# Mutating a helical minibinder against a TerD domain from Vannella robusta

The target was a TerD domain-containing protein from Vannella robusta, and the sequence used may represent a single domain of it.

Target sequence: MGHGFCLFSLLLQHKMPINLKKGGINLTKLQDSRGVGLSQIYIGLGWDMAPGNGNIDLDACIAGLGANDKLLADEWFVFYNNLTSPDRVSIVHNGDNKTGQGDGDDESINIDLTKIPPQVVKLLVIISMHDAQGKNFTQVQNAFFRIVDANTKQETHRLDLSAGQGGTTECLIFAEIVRDQGGWSIKPVCFSIPTLGALLGNLQG

The site combined acidic residues on strands and loops (Asp57, Asp59, Asp96, Asp106, Glu107), a loop surface around Tyr80, Asn81 and His130, and a helical stretch running from Leu196 to Asn202. The binder was a three-helix miniprotein of 73 residues.

Starting binder: QRRRRAIFRRNPAIQKIFREKLVAEMQFFKGYRRLKAAGDEEAAEELEAEYEETMAELEEELEEAKEEALAQQ

Predicted structure:
Amino acid sequence: MGHGFCLFSLLLQHKMPINLKKGGINLTKLQDSRGVGLSQIYIGLGWDMAPGNGNIDLDACIAGLGANDKLLADEWFVFYNNLTSPDRVSIVHNGDNKTGQGDGDDESINIDLTKIPPQVVKLLVIISMHDAQGKNFTQVQNAFFRIVDANTKQETHRLDLSAGQGGTTECLIFAEIVRDQGGWSIKPVCFSIPTLGALLGNLQG
Amino acid sequence: QRRRRAIFRRNPAIQKIFREKLVAEMQFFKGYRRLKAAGDEEAAEELEAEYEETMAELEEELEEAKEEALAQQ
Repeated sequence: MGHGFCLFSLLLQHKMPINLKKGGINLTKLQDSRGVGLSQIYIGLGWDMAPGNGNIDLDACIAGLGANDKLLADEWFVFYNNLTSPDRVSIVHNGDNKTGQGDGDDESINIDLTKIPPQVVKLLVIISMHDAQGKNFTQVQNAFFRIVDANTKQETHRLDLSAGQGGTTECLIFAEIVRDQGGWSIKPVCFSIPTLGALLGNLQG
Repeated sequence: QRRRRAIFRRNPAIQKIFREKLVAEMQFFKGYRRLKAAGDEEAAEELEAEYEETMAELEEELEEAKEEALAQQ
């Protein structure tokens, strides 16, 4: 009687998505409930606008980095104006195609972790303000980033951005996805940068 | 609002201007950092002034391109 109840509680815990801590240093594996590394993931980004502040438009971006922490090539920066990684299969930004229209994800990116070439050892998950026009992250509400196992449709990781997090900047590194013991793990970062151009200037070799 | 977003994001002229702005930002950041590290404050100020002028021109081009894109609807 008591054995079955305790085991049942532990099994239920394995189904909850991992809530990434903002600014934390803890790596968590990208794996399913059985401990098998994820192959295809969907990254979703969503946000609301603060009242009275005009249009906020955010971009989800992925930067594929080599061992030197630099972009492997400029085309390994994937965003609305460069929709696929150079191999056309590893990282695919969904552009204007709707996924999460309305209250769900406003931007999304598909990643096949098994096809990323070995020279790419880190992916930066980046959110950048599109056409800021003097706006910044102090005006962003309810921004979130999540990872979904594309095969099971289960959300495995989620990070909710605190209101105004990022401050008066236009660019934020949400997280790093890194190679880890033959698979991939994710670590929250939440590091703000004045502009996307400033970030990319640091990432070019 | 969302209709305008789609119109602008799909417009080739607008996309090109945003690419140019991004390149100008990257070039400025790299050059400014290098000149400041070298202690060449006058060159850094000159680069910043050139950057501000370039961005102002690109903003004017962007506004014109947005007006054209909306007029084509």

All structures and binding effects here were computed rather than measured, and they may be mistaken. Each variant was built on, and compared with, the best design up to that point, called the template.

## 1. A6R and Q15M

Together, A6R and Q15M were predicted to be advantageous. In the binder's second helix, Met15 kept the backbone hydrogen bond that Gln15 had made to target Asn81 and added packing against Tyr80 and Asn81, as suits a flexible, nonpolar side chain. In the first helix, Arg6 only grazed target Asp96, much as alanine had, while binder Arg9 gained a hydrogen bond to target His130. Neither mutation was tested alone, and both entered the template.

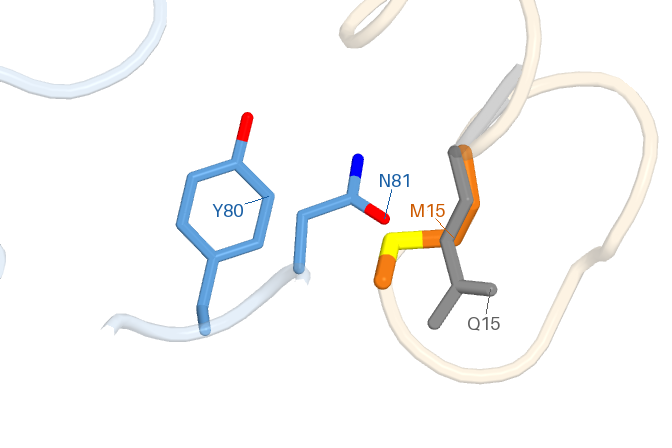
Q15M beside target Tyr80 and Asn81, with the old side chain in gray, the new one in orange and target residues in blue. Each close-up shows one of several predicted models, with close polar atoms joined by dashes; a bond that most other predictions lack is treated as absent in the text.

## 2. M26T

M26T, in the second helix, was also predicted to be advantageous. Methionine had lain against target Gly197, Leu200 and Gln204, whereas threonine touched only Leu200. Farther away, binder Gln1 picked up packing on target Asn55. A shorter side chain may have let the helices sit together more comfortably, but the contacts did not really explain the gain. Thr26 was carried forward.

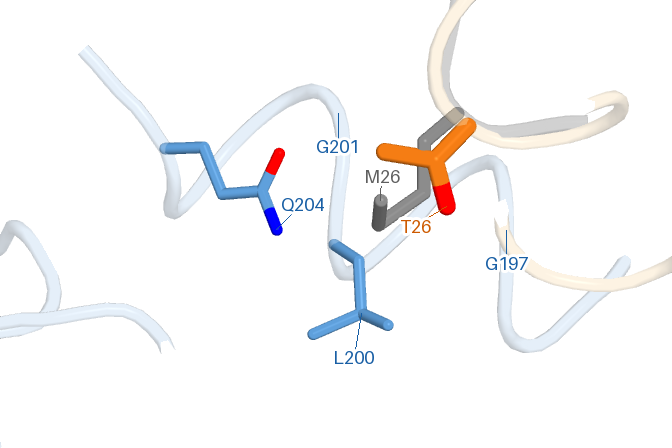
M26T with target Gly197, Leu200, Gly201 and Gln204.

## 3. Q27E

The prediction for Q27E was that it would be tolerated. Both side chains merely brushed target Gln204, so the new charge had little to act on. Binder Phe29 gained packing on target Gly201 and Asn202 without evident benefit, and the template kept Gln27.

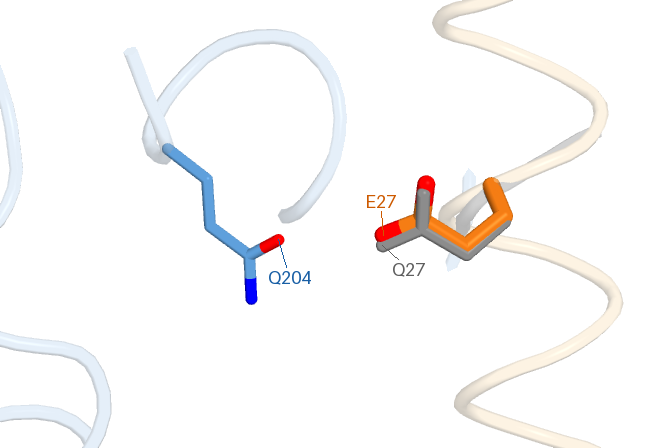
Q27E near target Gln204.

## 4. E25Y

E25Y was predicted to be severely damaging. Glu25, in the binder's second helix, had packed against target Thr195 and Gly197 and hydrogen-bonded to Thr195 and the Gly197 backbone. With tyrosine, the binder could not be placed reliably, so no new contacts could be read. A bulky ring probably could not reproduce that close polar fit. Glu25 stayed.

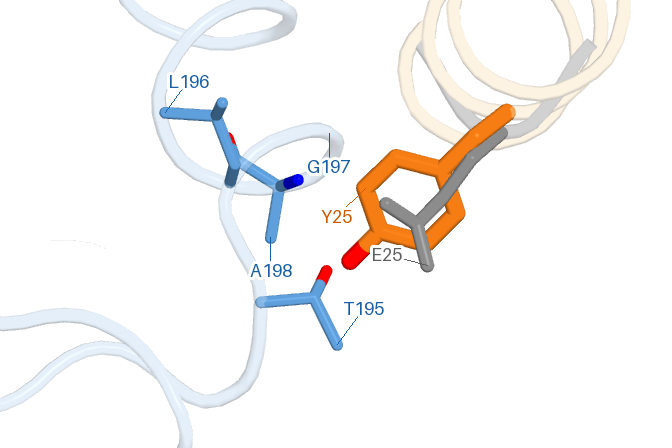
E25Y, overlaid on the template's pose, with target Thr195, Leu196, Gly197 and Ala198.

## 5. R5K and R10N

Pairing R5K with R10N in the first helix was predicted to be damaging. Arg5 had formed salt bridges with target Asp57, Asp96 and Glu107, but lysine only leaned on Asp57. Asn10 lost arginine's bridge to Asp96 and found no lasting partner. Binder Gln1, Arg9 and Met15 also shed contacts.

Lysine preserved the charge but lacks the broad guanidinium group that can span neighbouring carboxylates. That may have contributed, although the two effects could not be separated. Both arginines were retained.

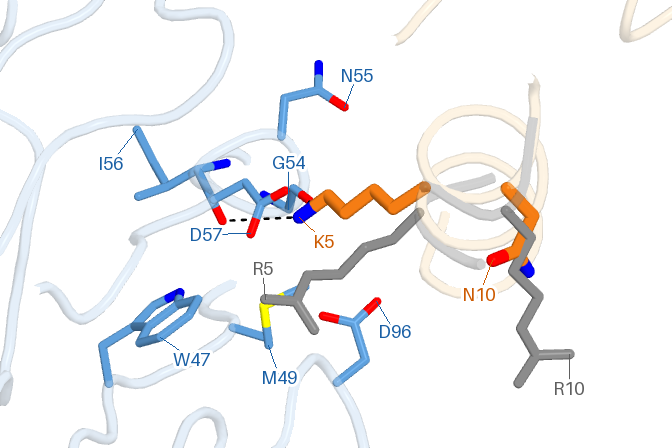
R5K and R10N with target residues including Trp47, Asn55, Asp57 and Asp96.

## 6. E67A

For E67A, the predicted effect was neutral. Neither glutamate nor alanine at this third-helix position made sustained contact with the target, which probably explains the indifference. The template was unchanged.

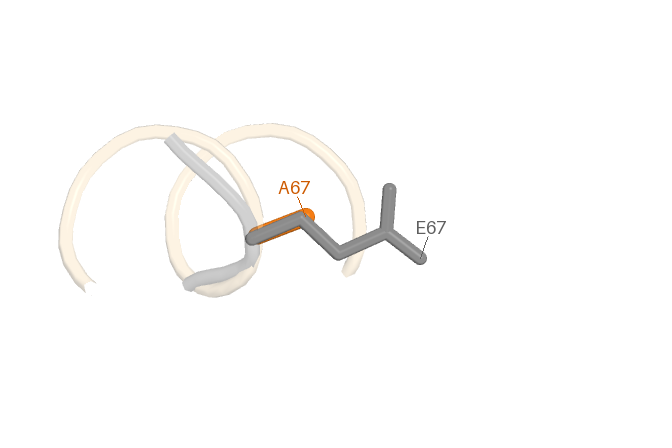
E67A, with no target residue close enough to be drawn.

## 7. F29Y

F29Y was predicted to be tolerated. Either ring, projecting from the binder's second helix, rested on target Ala198, and the added hydroxyl found no partner on the target. Phe29 remained in the template.

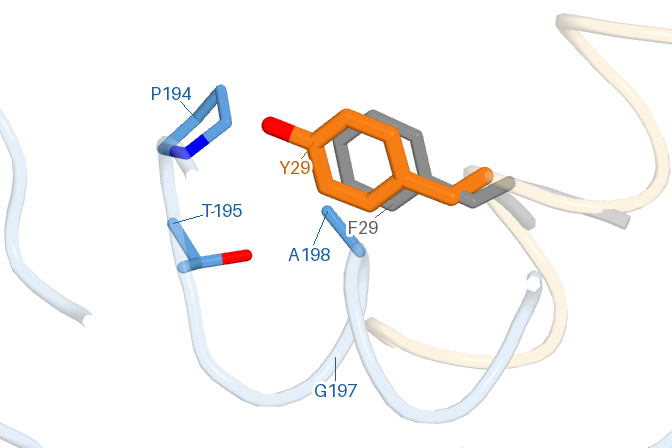
F29Y with target Pro194, Thr195, Gly197 and Ala198.

## 8. R2K

Exchanging arginine for lysine in R2K was predicted to make little difference. Arg2 had formed a salt bridge with target Asp106, while Lys2 held no persistent contact. A bridge at the very start of a helix, likely mobile and exposed to water, may be worth little. The mutation was not adopted.

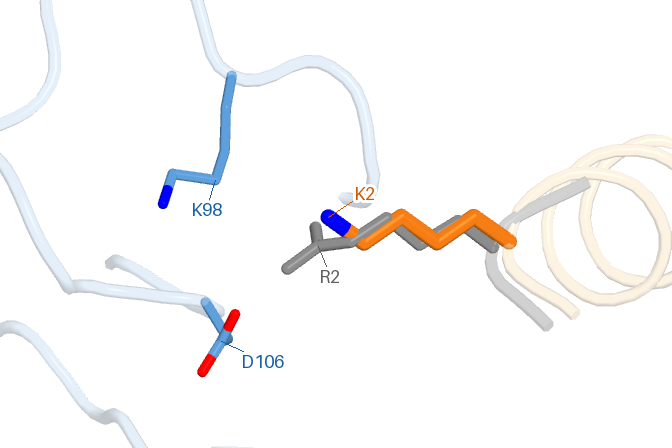
R2K near target Lys98 and Asp106.

## 9. R5S and R9F

The combination of R5S and R9F was predicted to be strongly damaging. Ser5 offered a hydrogen bond to target Asp57 in place of arginine's salt bridges. Arg9 had bridged target Asp57, Asp59 and Glu107, besides hydrogen-bonding to and packing on His130; Phe9 simply packed against Tyr80 and His130. These clustered carboxylates thus lost their positive partners, and aromatic packing apparently could not compensate. The template kept both arginines.

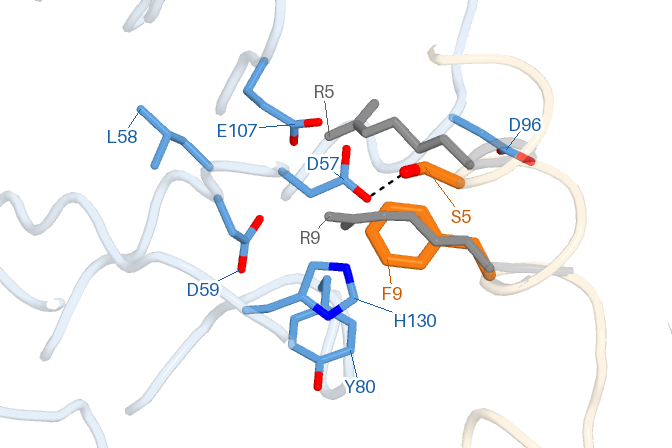
R5S and R9F with target residues including Asp57, Asp59, Tyr80, Glu107 and His130.

## 10. E25V and R33H

E25V with R33H was predicted to be highly damaging. In the template's second helix, Glu25 had hydrogen-bonded to target Thr195 and Gly197, and Arg33 to target Asn202. The variant gave no trustworthy binding arrangement. Valine's side chain cannot form hydrogen bonds and histidine has less reach than arginine, so either could have contributed. Neither was kept.

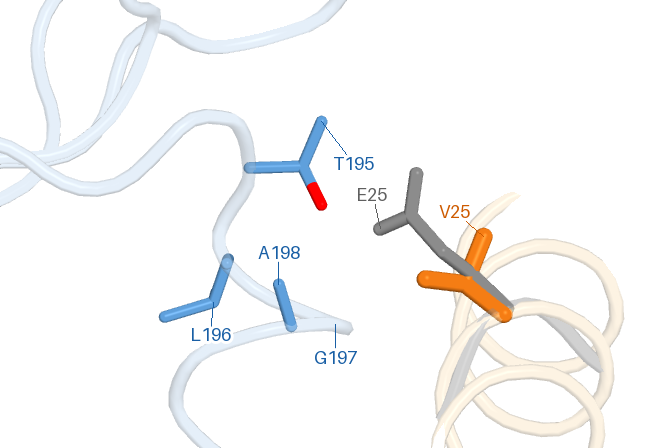
E25V, overlaid on the template's pose, with target Thr195, Leu196, Gly197 and Ala198.

## 11. R2L and R5L

Introducing R2L and R5L together was predicted to be damaging. Leu2 lost the bridge to target Asp106, and Leu5 kept the packing on Asp57 but none of the salt bridges. Binder Arg9 also lost its hydrogen bond to target His130. Since the Asp106 bridge had seemed dispensable in R2K, position 5 was the likelier cause, though this pair could not establish that. The template stood.

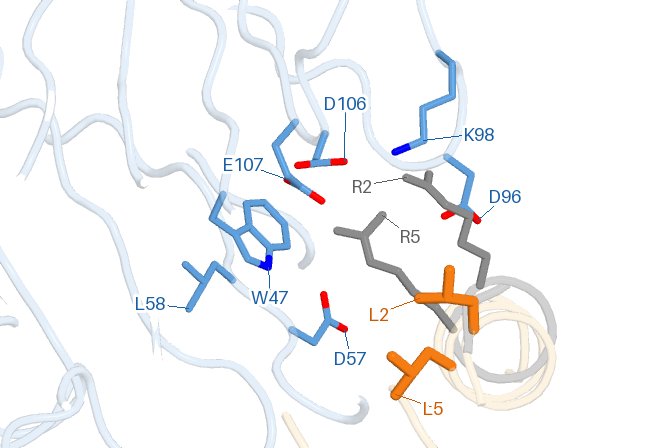
R2L and R5L with target residues including Asp57, Asp96, Asp106 and Glu107.

## 12. R5D

On its own, R5D was predicted to be damaging. It replaced arginine's salt bridges with a negative charge close to target Asp57, and binder Arg9 lost its links to target Glu107 and His130. This single mutation showed that position 5 mattered in itself. Given the lysine, serine and leucine variants, the missing guanidinium group was a plausible common cause, with repulsion added here. Arg5 was retained.

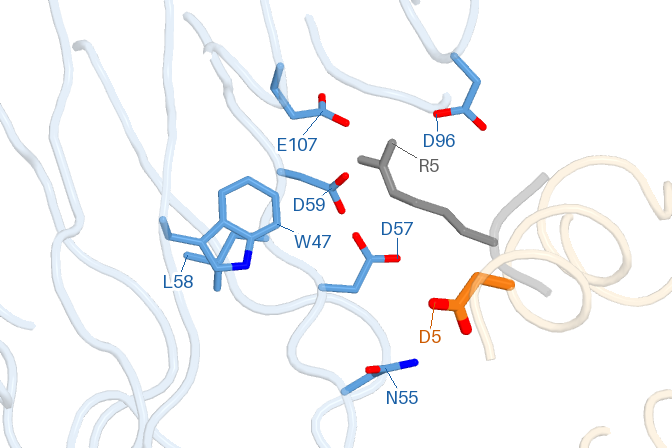
R5D with target residues including Asp57, Asp59, Asp96 and Glu107.

## 13. E25Q

The conservative mutation E25Q was predicted to be damaging. Glutamine preserved the packing on target Thr195 and Gly197 and the hydrogen bond to the Gly197 backbone, but lost the one to Thr195. Binder Gln1 also slipped off target Asn55. Alongside the tyrosine and valine variants, this suggested that the position needed glutamate's hydrogen-bond-accepting carboxylate as well as its shape. Glu25 stayed.

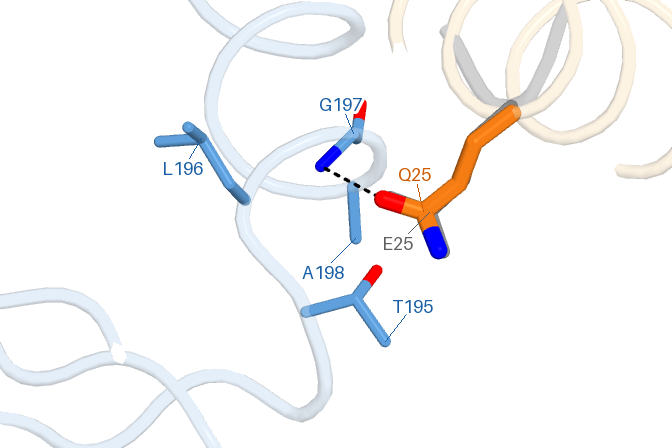
E25Q with target Thr195, Leu196, Gly197 and Ala198.

## 14. R9F and M15N

A strongly damaging effect was predicted for R9F with M15N. Phe9 gave up arginine's salt bridges and His130 contacts, settling against target Tyr80, Gly95 and Asp96. Asn15 kept the backbone hydrogen bond to target Asn81 but lost methionine's packing.

The binder shifted, and its Arg6 now bridged target Asp57 and Glu107, while Arg5 lost Glu107 and Gln1 lost Asn55. The substitute arginine evidently did not restore the interface, and both mutations were discarded.

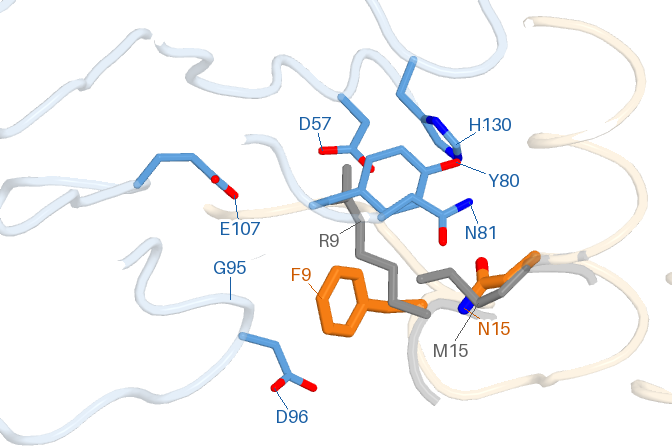
R9F and M15N with target residues including Asp57, Tyr80, Asn81, Gly95 and Asp96.

## 15. E59F

E59F, in the third helix, was predicted to be severely damaging. Binder Glu59 had hydrogen-bonded to target Gln133 while lying close to the like charge of Asp131. Phenylalanine removed that repulsion but made no stable target contact. Binder Arg5 also lost target Glu107, and Arg9 its hydrogen bond to His130. The Gln133 bond may have helped position the whole binder, though the contacts only partly explained so large a loss. Glu59 was kept.

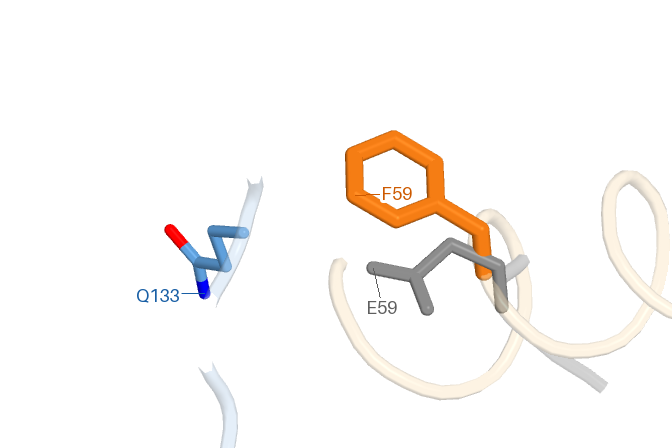
E59F near target Gln133.

## What the target wants from a binder

The best design was variant 2, carrying A6R, Q15M and M26T. It was predicted to be greatly advantageous relative to the start, with a confidently modelled interface.

Final binder: QRRRRRIFRRNPAIMKIFREKLVAETQFFKGYRRLKAAGDEEAAEELEAEYEETMAELEEELEEAKEEALAQQ

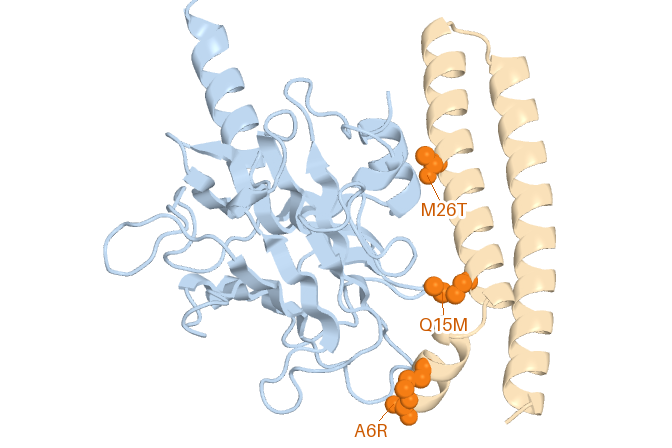
The final complex, with the target in pale blue, the binder in pale orange and side chains that differ from the start as orange spheres.

The predictions favored arginine at binder positions 5 and 9, facing the target's Asp57, Asp59, Asp96 and Glu107, although Arg9 was only ever replaced alongside another residue. They also favored glutamate at position 25, bonded to target Thr195 and Gly197, and at position 59, bonded to Gln133.

For packing, they favored threonine over methionine at position 26, against target Leu200, and methionine at 15, against Tyr80 and Asn81, with that credit shared with Arg6. Binder Phe18 on target His130 and Asp131, and Leu22 on Phe79, Leu196 and Leu200, added packing that was never tested. Positions 2, 27, 29 and 67 accepted the single mutations tried there.

The changes to avoid, by these predictions, were stripping arginines from the acidic cluster, bringing a negative charge up to it, and trading either hydrogen-bonding glutamate for a ring. At position 25, even glutamine fell short.